Q: The target is a DUF86 domain-containing protein from Cruoricaptor ignavus: MKPEDEARLQHILDSADKILEIYSEVDFRKFSEDWRSQDLMIRHFEIIGEAAKHLSEELRNEYDDVEWRAVMGMRNLLIHQYFEVDVATVWNTVSWDLKPFKQKIEGILAKENKA

The starting design is a nanobody: QVQLVESGGGSVQAGGSLRLSCAASGNLSSTYVVGWFRQAPGKEREGVAALKTKEGSTYYADSVKGRFTVSLDNAKNTVYLQMNSLKPEDTALYYCAAQLEPEWGAPFLPRAYDYWGQGTQVTVSA

Co-folded model of the target and the binder:
Amino acid sequence: MKPEDEARLQHILDSADKILEIYSEVDFRKFSEDWRSQDLMIRHFEIIGEAAKHLSEELRNEYDDVEWRAVMGMRNLLIHQYFEVDVATVWNTVSWDLKPFKQKIEGILAKENKA
Amino acid sequence: QVQLVESGGGSVQAGGSLRLSCAASGNLSSTYVVGWFRQAPGKEREGVAALKTKEGSTYYADSVKGRFTVSLDNAKNTVYLQMNSLKPEDTALYYCAAQLEPEWGAPFLPRAYDYWGQGTQVTVSA
């Protein structure tokens, strides 16, 4: 695995962990009332999407069980819906998409360390 | 193509139960997500429940958590929505829908769903 890809995967995990930290500190009611937490979570989702775009095509093709296209397209989704942001959609992405995705990224790093 | 047909709607008193069915003509295992949406008169269509067809993971709107359960029967190629402890505010036209391709942040985003049923009416009287 290229050093650049390994570094980007680690940056993805770091941002995922920051989103999960916010998610663990509030419930949905508090989150829906707190624009700072909303902006921080959205910002880290954007970082994840951008980092995924810069992964090599070779890595993405090798681990094609990961939803790479959806992850990369998430930044465009969040930006285009900024003025119509559904706070529930941002919140739901954590449990529905981010947690399973994080596990897959951790699996990639674990597999490459064994090779 | 996937064709989706809902059934099981009807009228029930508050506190009652109904089970909706969504029968598919195509193979549901080839879809990513099946979701239930509802639309009350004068309101926008809203997501109710979603199920990832391969993993079985489920997600619910807060307004229905603990009362509604979505499930998939692969042998019958059918998705169910079990609705318990029904309330008058659950009155709506209920739609089944399917996503073919993964899309993040979209379990309740209507534009992420490629195929839609015609809907089945649920009416809950006080």

How does it sit on the target?

A: The structures are computed rather than measured, so every binding effect is a prediction too. Numbering runs sequentially along each chain, not by an antibody scheme.

In the binder's CDR3 loop, Trp104 nestles among target Phe45, Ala70, Val71, Met74, Asp97, Leu98 and Phe101. Binder Val33, Ala50, Lys52, Tyr59 and Pro107 surround target Trp96. Binder Tyr32 and Trp104 hydrogen-bond to target Glu67, and binder Glu101 forms a salt bridge with target Arg69.

Q: The first round changes arginine 111 to phenylalanine, in CDR3. Is the predicted effect on affinity enhancing, neutral or detrimental?

A: Detrimental. The arginine only grazes target Leu77, yet the variant has no reliable pose. That faint contact doesn't explain the loss, and the starting design remains the running best.

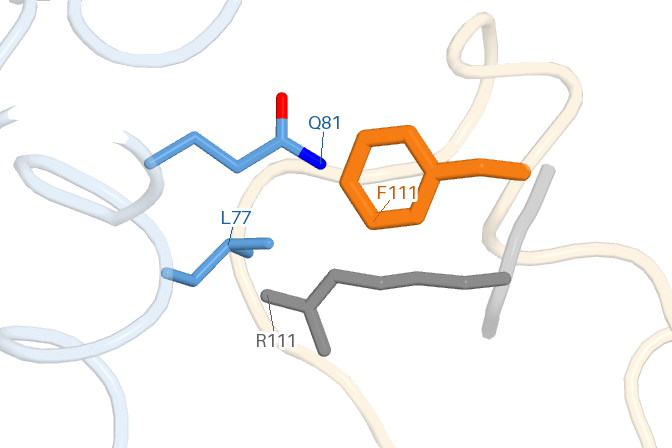
Arginine 111 to phenylalanine, with the old side chain gray, the new one orange, and target Leu77 and Gln81 blue. Only one of the repeated predictions is pictured each time, with dashes for its possible hydrogen bonds; the description keeps to bonds found in a majority of the models.

Q: Up, down or flat: where does glutamine 99 to leucine, in CDR3, send predicted binding?

A: Up, making it the running best. Neither side chain steadily touches the target, while binder Val33 loses target Trp96 and binder Tyr59 loses target Asn92. The contacts don't account for the gain; an effect on loop shape is possible.

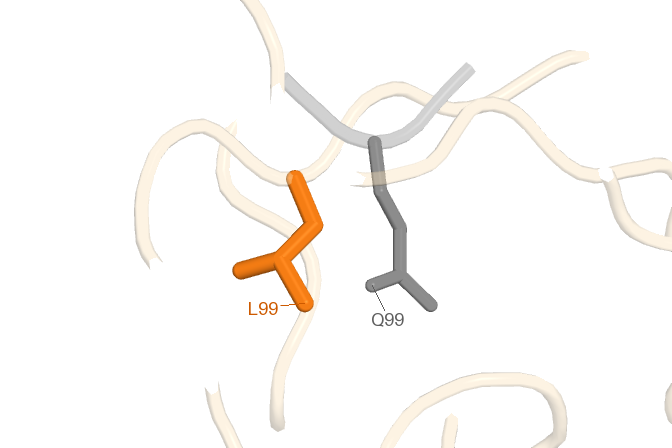
Glutamine 99 to leucine, with no target residue near enough to draw.

Q: Does changing tyrosine 32 to phenylalanine in CDR1, with glycine 105 to phenylalanine in CDR3, tighten the hold?

A: Seemingly not; the modelled grip loosens greatly, and no dependable pose emerges. Phenylalanine lacks the hydroxyl for bonding to target Glu67, and a ring may not fit where the glycine lies by target Asp97. Either change could be responsible.

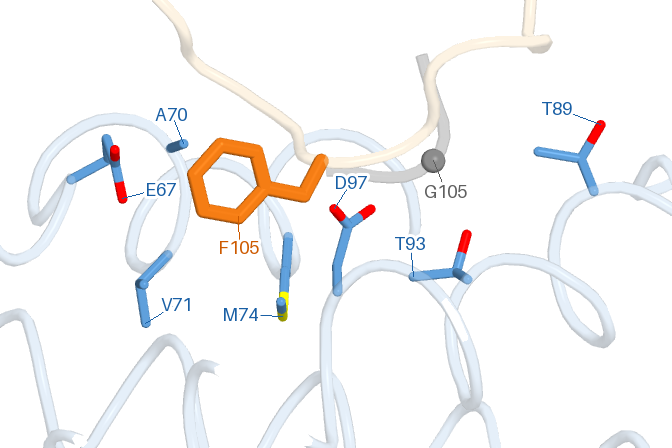
Glycine 105 to phenylalanine, near target Met74, Thr93 and Asp97.

Q: How would you classify proline 102 to valine, in CDR3?

A: Strongly detrimental, by prediction. Proline rests against target Glu67, whereas the valine variant cannot be placed with confidence. Proline's rigid ring may brace the loop.

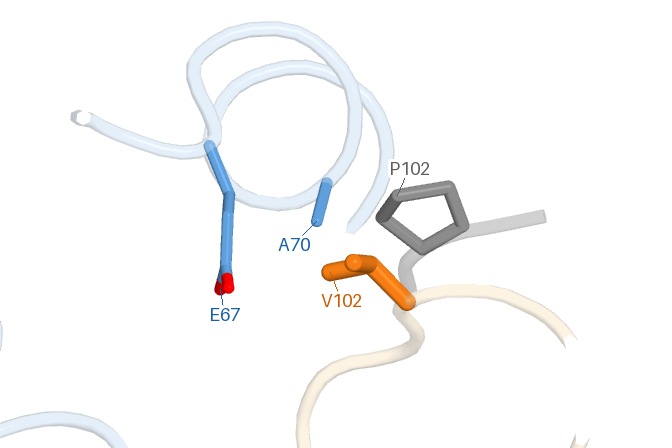
Proline 102 to valine, beside target Glu67 and Ala70.

Q: Which way does binding go with glutamate 103 to isoleucine plus arginine 111 to phenylalanine, both in CDR3?

A: Up in the predictions, and both join Leu99 in the running best. The old residues hydrogen-bond to target Asn76. Now Ile103 lies against target Gly73 and Leu77, and Phe111 against target Leu77 and Glu84, suggesting this patch suits nonpolar groups. Phe111 alone hurts the starting design, so its value apparently depends on context.

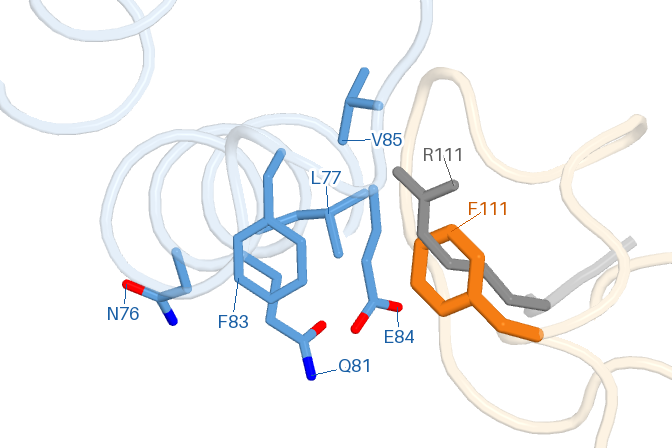
Arginine 111 to phenylalanine, near target Asn76, Leu77 and Glu84.

Q: Does phenylalanine 111 to tyrosine then hold the target more tightly?

A: Apparently not; the predicted hold is far weaker. The ring keeps target Leu77 but leaves Glu84, and binder Tyr32 and Trp104 lose their hydrogen bonds to target Glu67. Accommodating the hydroxyl may shift the binder.

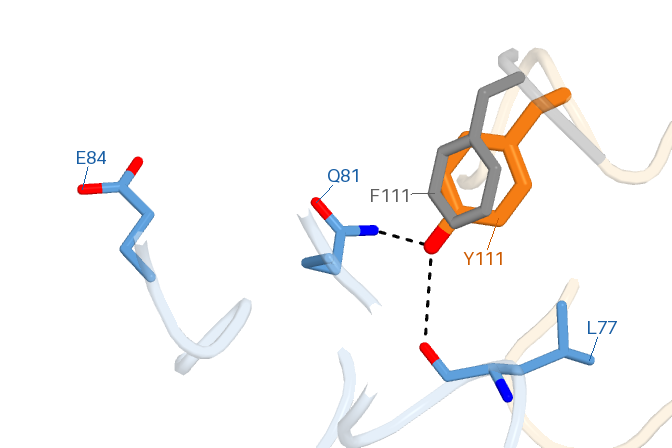
Phenylalanine 111 to tyrosine, with target Leu77, Gln81 and Glu84.

Q: Is isoleucine 103 to glycine enhancing, neutral or detrimental?

A: Detrimental to computed affinity. Packing against target Gly73 and Leu77 gives way to a brush with Ala70, and binder Trp104 loses its bond to target Glu67. The isoleucine's nonpolar bulk seems useful.

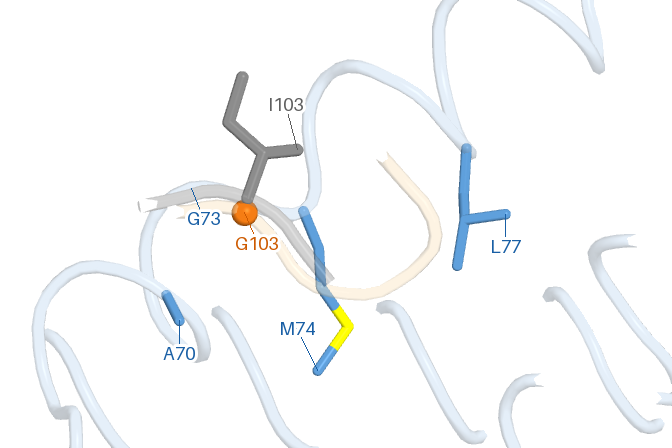
Isoleucine 103 to glycine, with target Ala70, Gly73 and Leu77.

Q: Up, down or flat for tryptophan 104 to phenylalanine?

A: Down, as modelled. The smaller ring still meets target Ala70, Val71, Met74, Asp97 and Phe101, but no longer reaches Phe45, Thr93 or Leu98. It also lacks a ring NH to offer target Glu67. Tryptophan probably fills this pocket better.

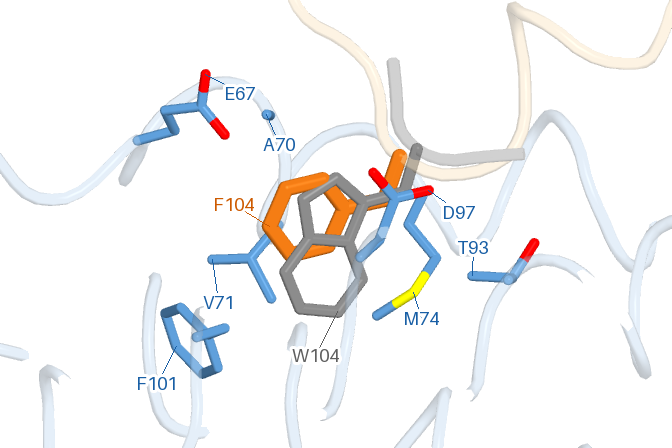
Tryptophan 104 to phenylalanine, among target Glu67, Val71, Met74 and Phe101.

Q: Does leucine 109 to tyrosine, in CDR3, give a firmer grip?

A: Seemingly not; the expected grip slackens sharply. Leucine sits on target Val85 and Thr89, while tyrosine meets target His80 instead. Binder Trp104 also loses its hydrogen bonds to target Glu67 and Ala70, so the larger ring may displace the loop.

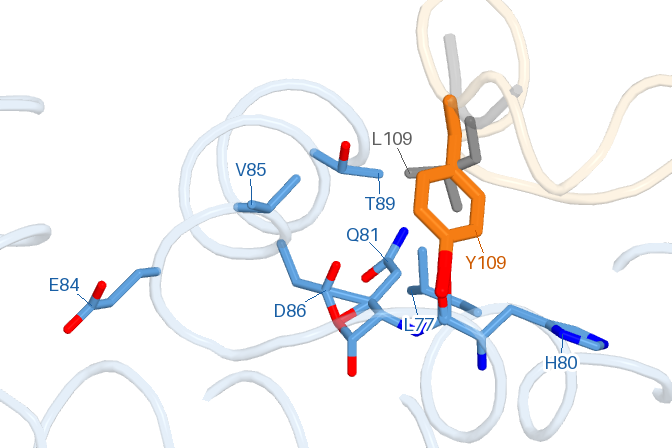
Leucine 109 to tyrosine, near target His80, Val85 and Thr89.

Q: How does the round with tyrosine 59 to histidine, in CDR2, classify?

A: As strongly detrimental to predicted affinity. Both rings touch target Trp96, but binder Phe108 comes away from that residue, and binder Trp104 loses its bond to target Glu67. The smaller, more polar ring may support its neighbours less well.

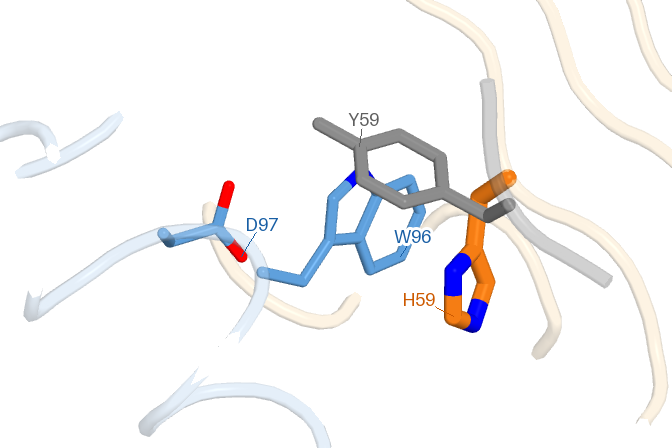
Tyrosine 59 to histidine, beside target Trp96 and Asp97.

Q: Does alanine 50 to proline, in CDR2, move binding up, down or neither?

A: Far up in the predictions, and it joins the running best. Alanine has no steady contact at this stage, whereas proline presses against target Trp96. Binder Lys52 gains packing there, binder Ser57 hydrogen-bonds to it, and binder Tyr59 bonds to target Asn92 again, though binder Phe111 leaves target Leu77. Proline plausibly shapes a better cradle for the tryptophan.

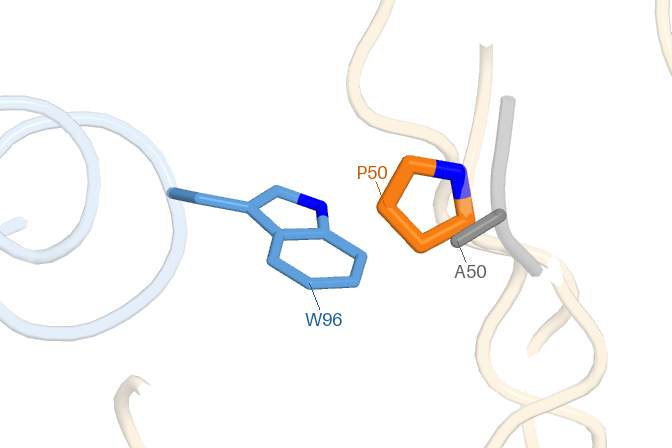
Alanine 50 to proline, beside target Trp96.

Q: Is the hold tighter with phenylalanine 108 to serine, in CDR3?

A: It seems not; the modelled hold is much looser. Phenylalanine spans target Thr89, Asn92 and Trp96, while serine reaches only Thr89, and binder Ser57 loses its bond to target Trp96. A small polar group likely leaves that cradle open.

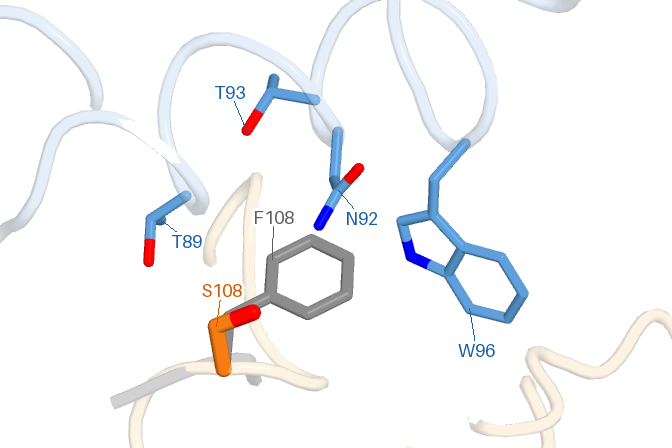
Phenylalanine 108 to serine, with target Thr89, Asn92 and Trp96.

Q: Enhancing, neutral or detrimental: proline 107 to leucine, in CDR3?

A: Detrimental, by prediction. Leucine still touches target Trp96, but binder Pro50, Lys52 and Ser57 lose their contacts with it. The longer side chain may crowd them out.

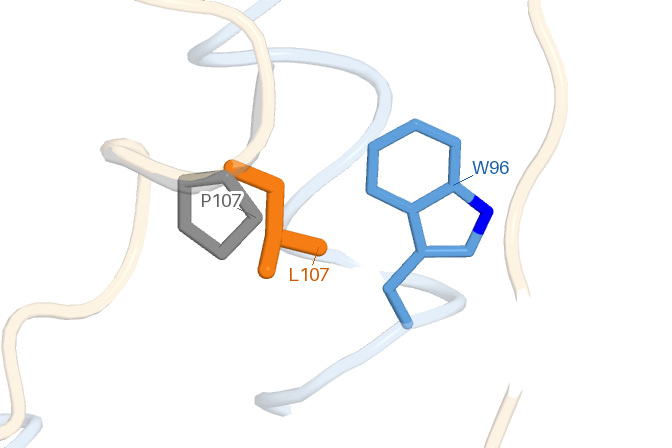
Proline 107 to leucine, beside target Trp96.

Q: Where does tyrosine 59 to phenylalanine take predicted binding?

A: It stays about flat, and the running best keeps tyrosine. The hydrogen bond to target Asn92 disappears while packing on Asn92 and Trp96 persists, so the hydroxyl appears to add little.

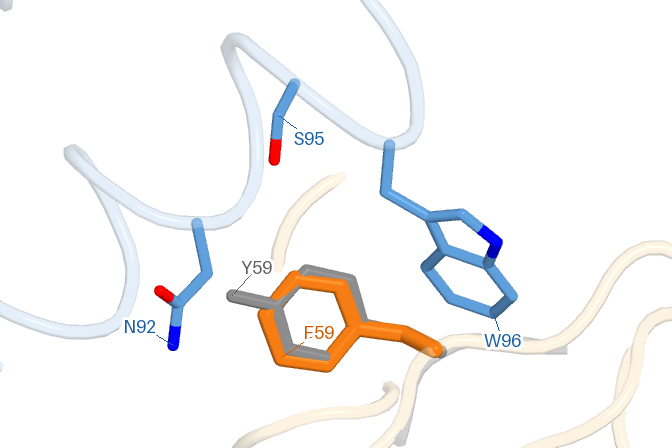
Tyrosine 59 to phenylalanine, with target Asn92, Ser95 and Trp96.

Q: Do glycine 105 to tyrosine and phenylalanine 111 to serine together strengthen the grip?

A: Seemingly not; the computed grip loosens. Where glycine only skims the target, tyrosine meets target Met74, Leu77, Val85, Thr89 and Val90 and bonds to the Asp86 backbone. But serine gives up target Gln81 and Glu84, and binder Ile103 and Leu109 lose packing. The tyrosine may just take its neighbours' places, though the two effects can't be separated.

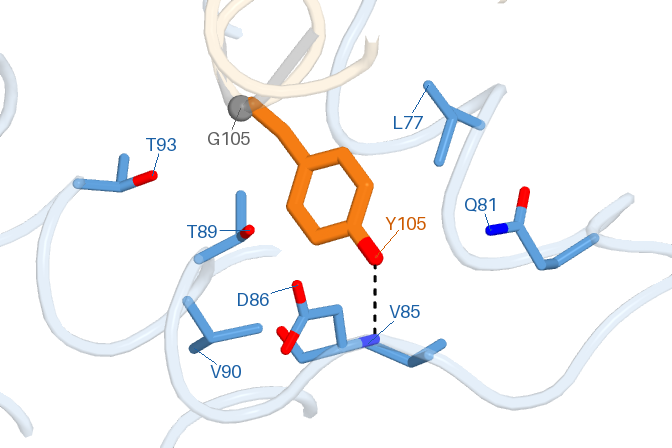
Glycine 105 to tyrosine, near target Leu77, Val85, Asp86 and Thr89.

Q: How would you class threonine 58 to isoleucine with tyrosine 59 to lysine, in CDR2?

A: Roughly neutral in the predictions, so neither is kept. Position 58 only grazes target Trp96 either way. Lysine preserves packing on target Asn92 and Trp96, perhaps through its long carbon chain, and hydrogen-bonds to target Ser95 instead of Asn92.

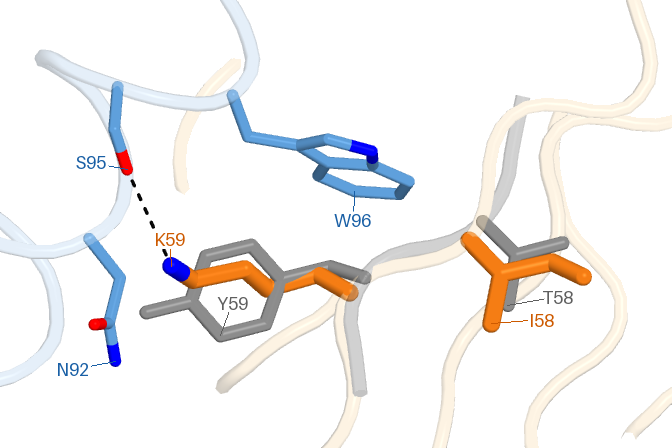
Threonine 58 to isoleucine and tyrosine 59 to lysine, with target Asn92, Ser95 and Trp96.

Q: Up, down or flat for tryptophan 104 to arginine with glycine 105 to isoleucine?

A: Far down, as predicted, with no trustworthy pose. Arginine would bring a charge into tryptophan's largely nonpolar pocket, and isoleucine adds bulk next door. Either could be the cause.

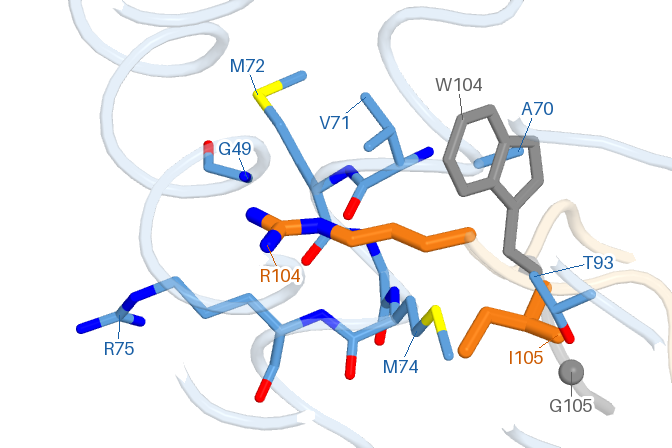
Tryptophan 104 to arginine and glycine 105 to isoleucine, laid onto the earlier pose near target Ala70, Val71, Met74 and Thr93.

Q: Which design comes out best overall?

A: The one combining alanine 50 to proline, glutamine 99 to leucine, glutamate 103 to isoleucine and arginine 111 to phenylalanine. It is predicted to bind far better than the start, with a confidently modelled interface.

Its sequence is: QVQLVESGGGSVQAGGSLRLSCAASGNLSSTYVVGWFRQAPGKEREGVAPLKTKEGSTYYADSVKGRFTVSLDNAKNTVYLQMNSLKPEDTALYYCAALLEPIWGAPFLPFAYDYWGQGTQVTVSA

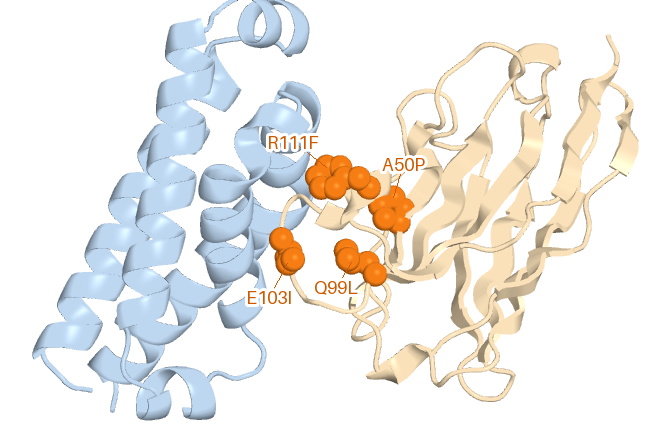
The final complex, with the target pale blue, the binder pale orange and the changed side chains as orange spheres.

Q: So what does this target want from a binder?

A: The predictions favor two anchors. One is binder Trp104, filling the pocket around target Val71, Met74 and Phe101 while bonding to Glu67. The other is a cradle for target Trp96, built from binder Pro50, Pro107 and Phe108 with help from Lys52, Ser57 and position 59. That position accepts tyrosine, phenylalanine or, alongside Ile58, lysine; histidine fares badly in the Ala50 background.

Around these anchors, they favor nonpolar binder residues: Ile103 by target Gly73 and Leu77, Leu109 on target Val85 and Thr89, and, in this context, Phe111 against target Gln81 and Glu84. Binder Leu99 and Pro102 may help shape the loop.

They disfavor shrinking binder positions 103, 104 or 108, replacing Pro102 or Pro107, and putting tyrosine at 109 or 111. Keeping Gly105 looks prudent, although its replacements all come paired with other changes.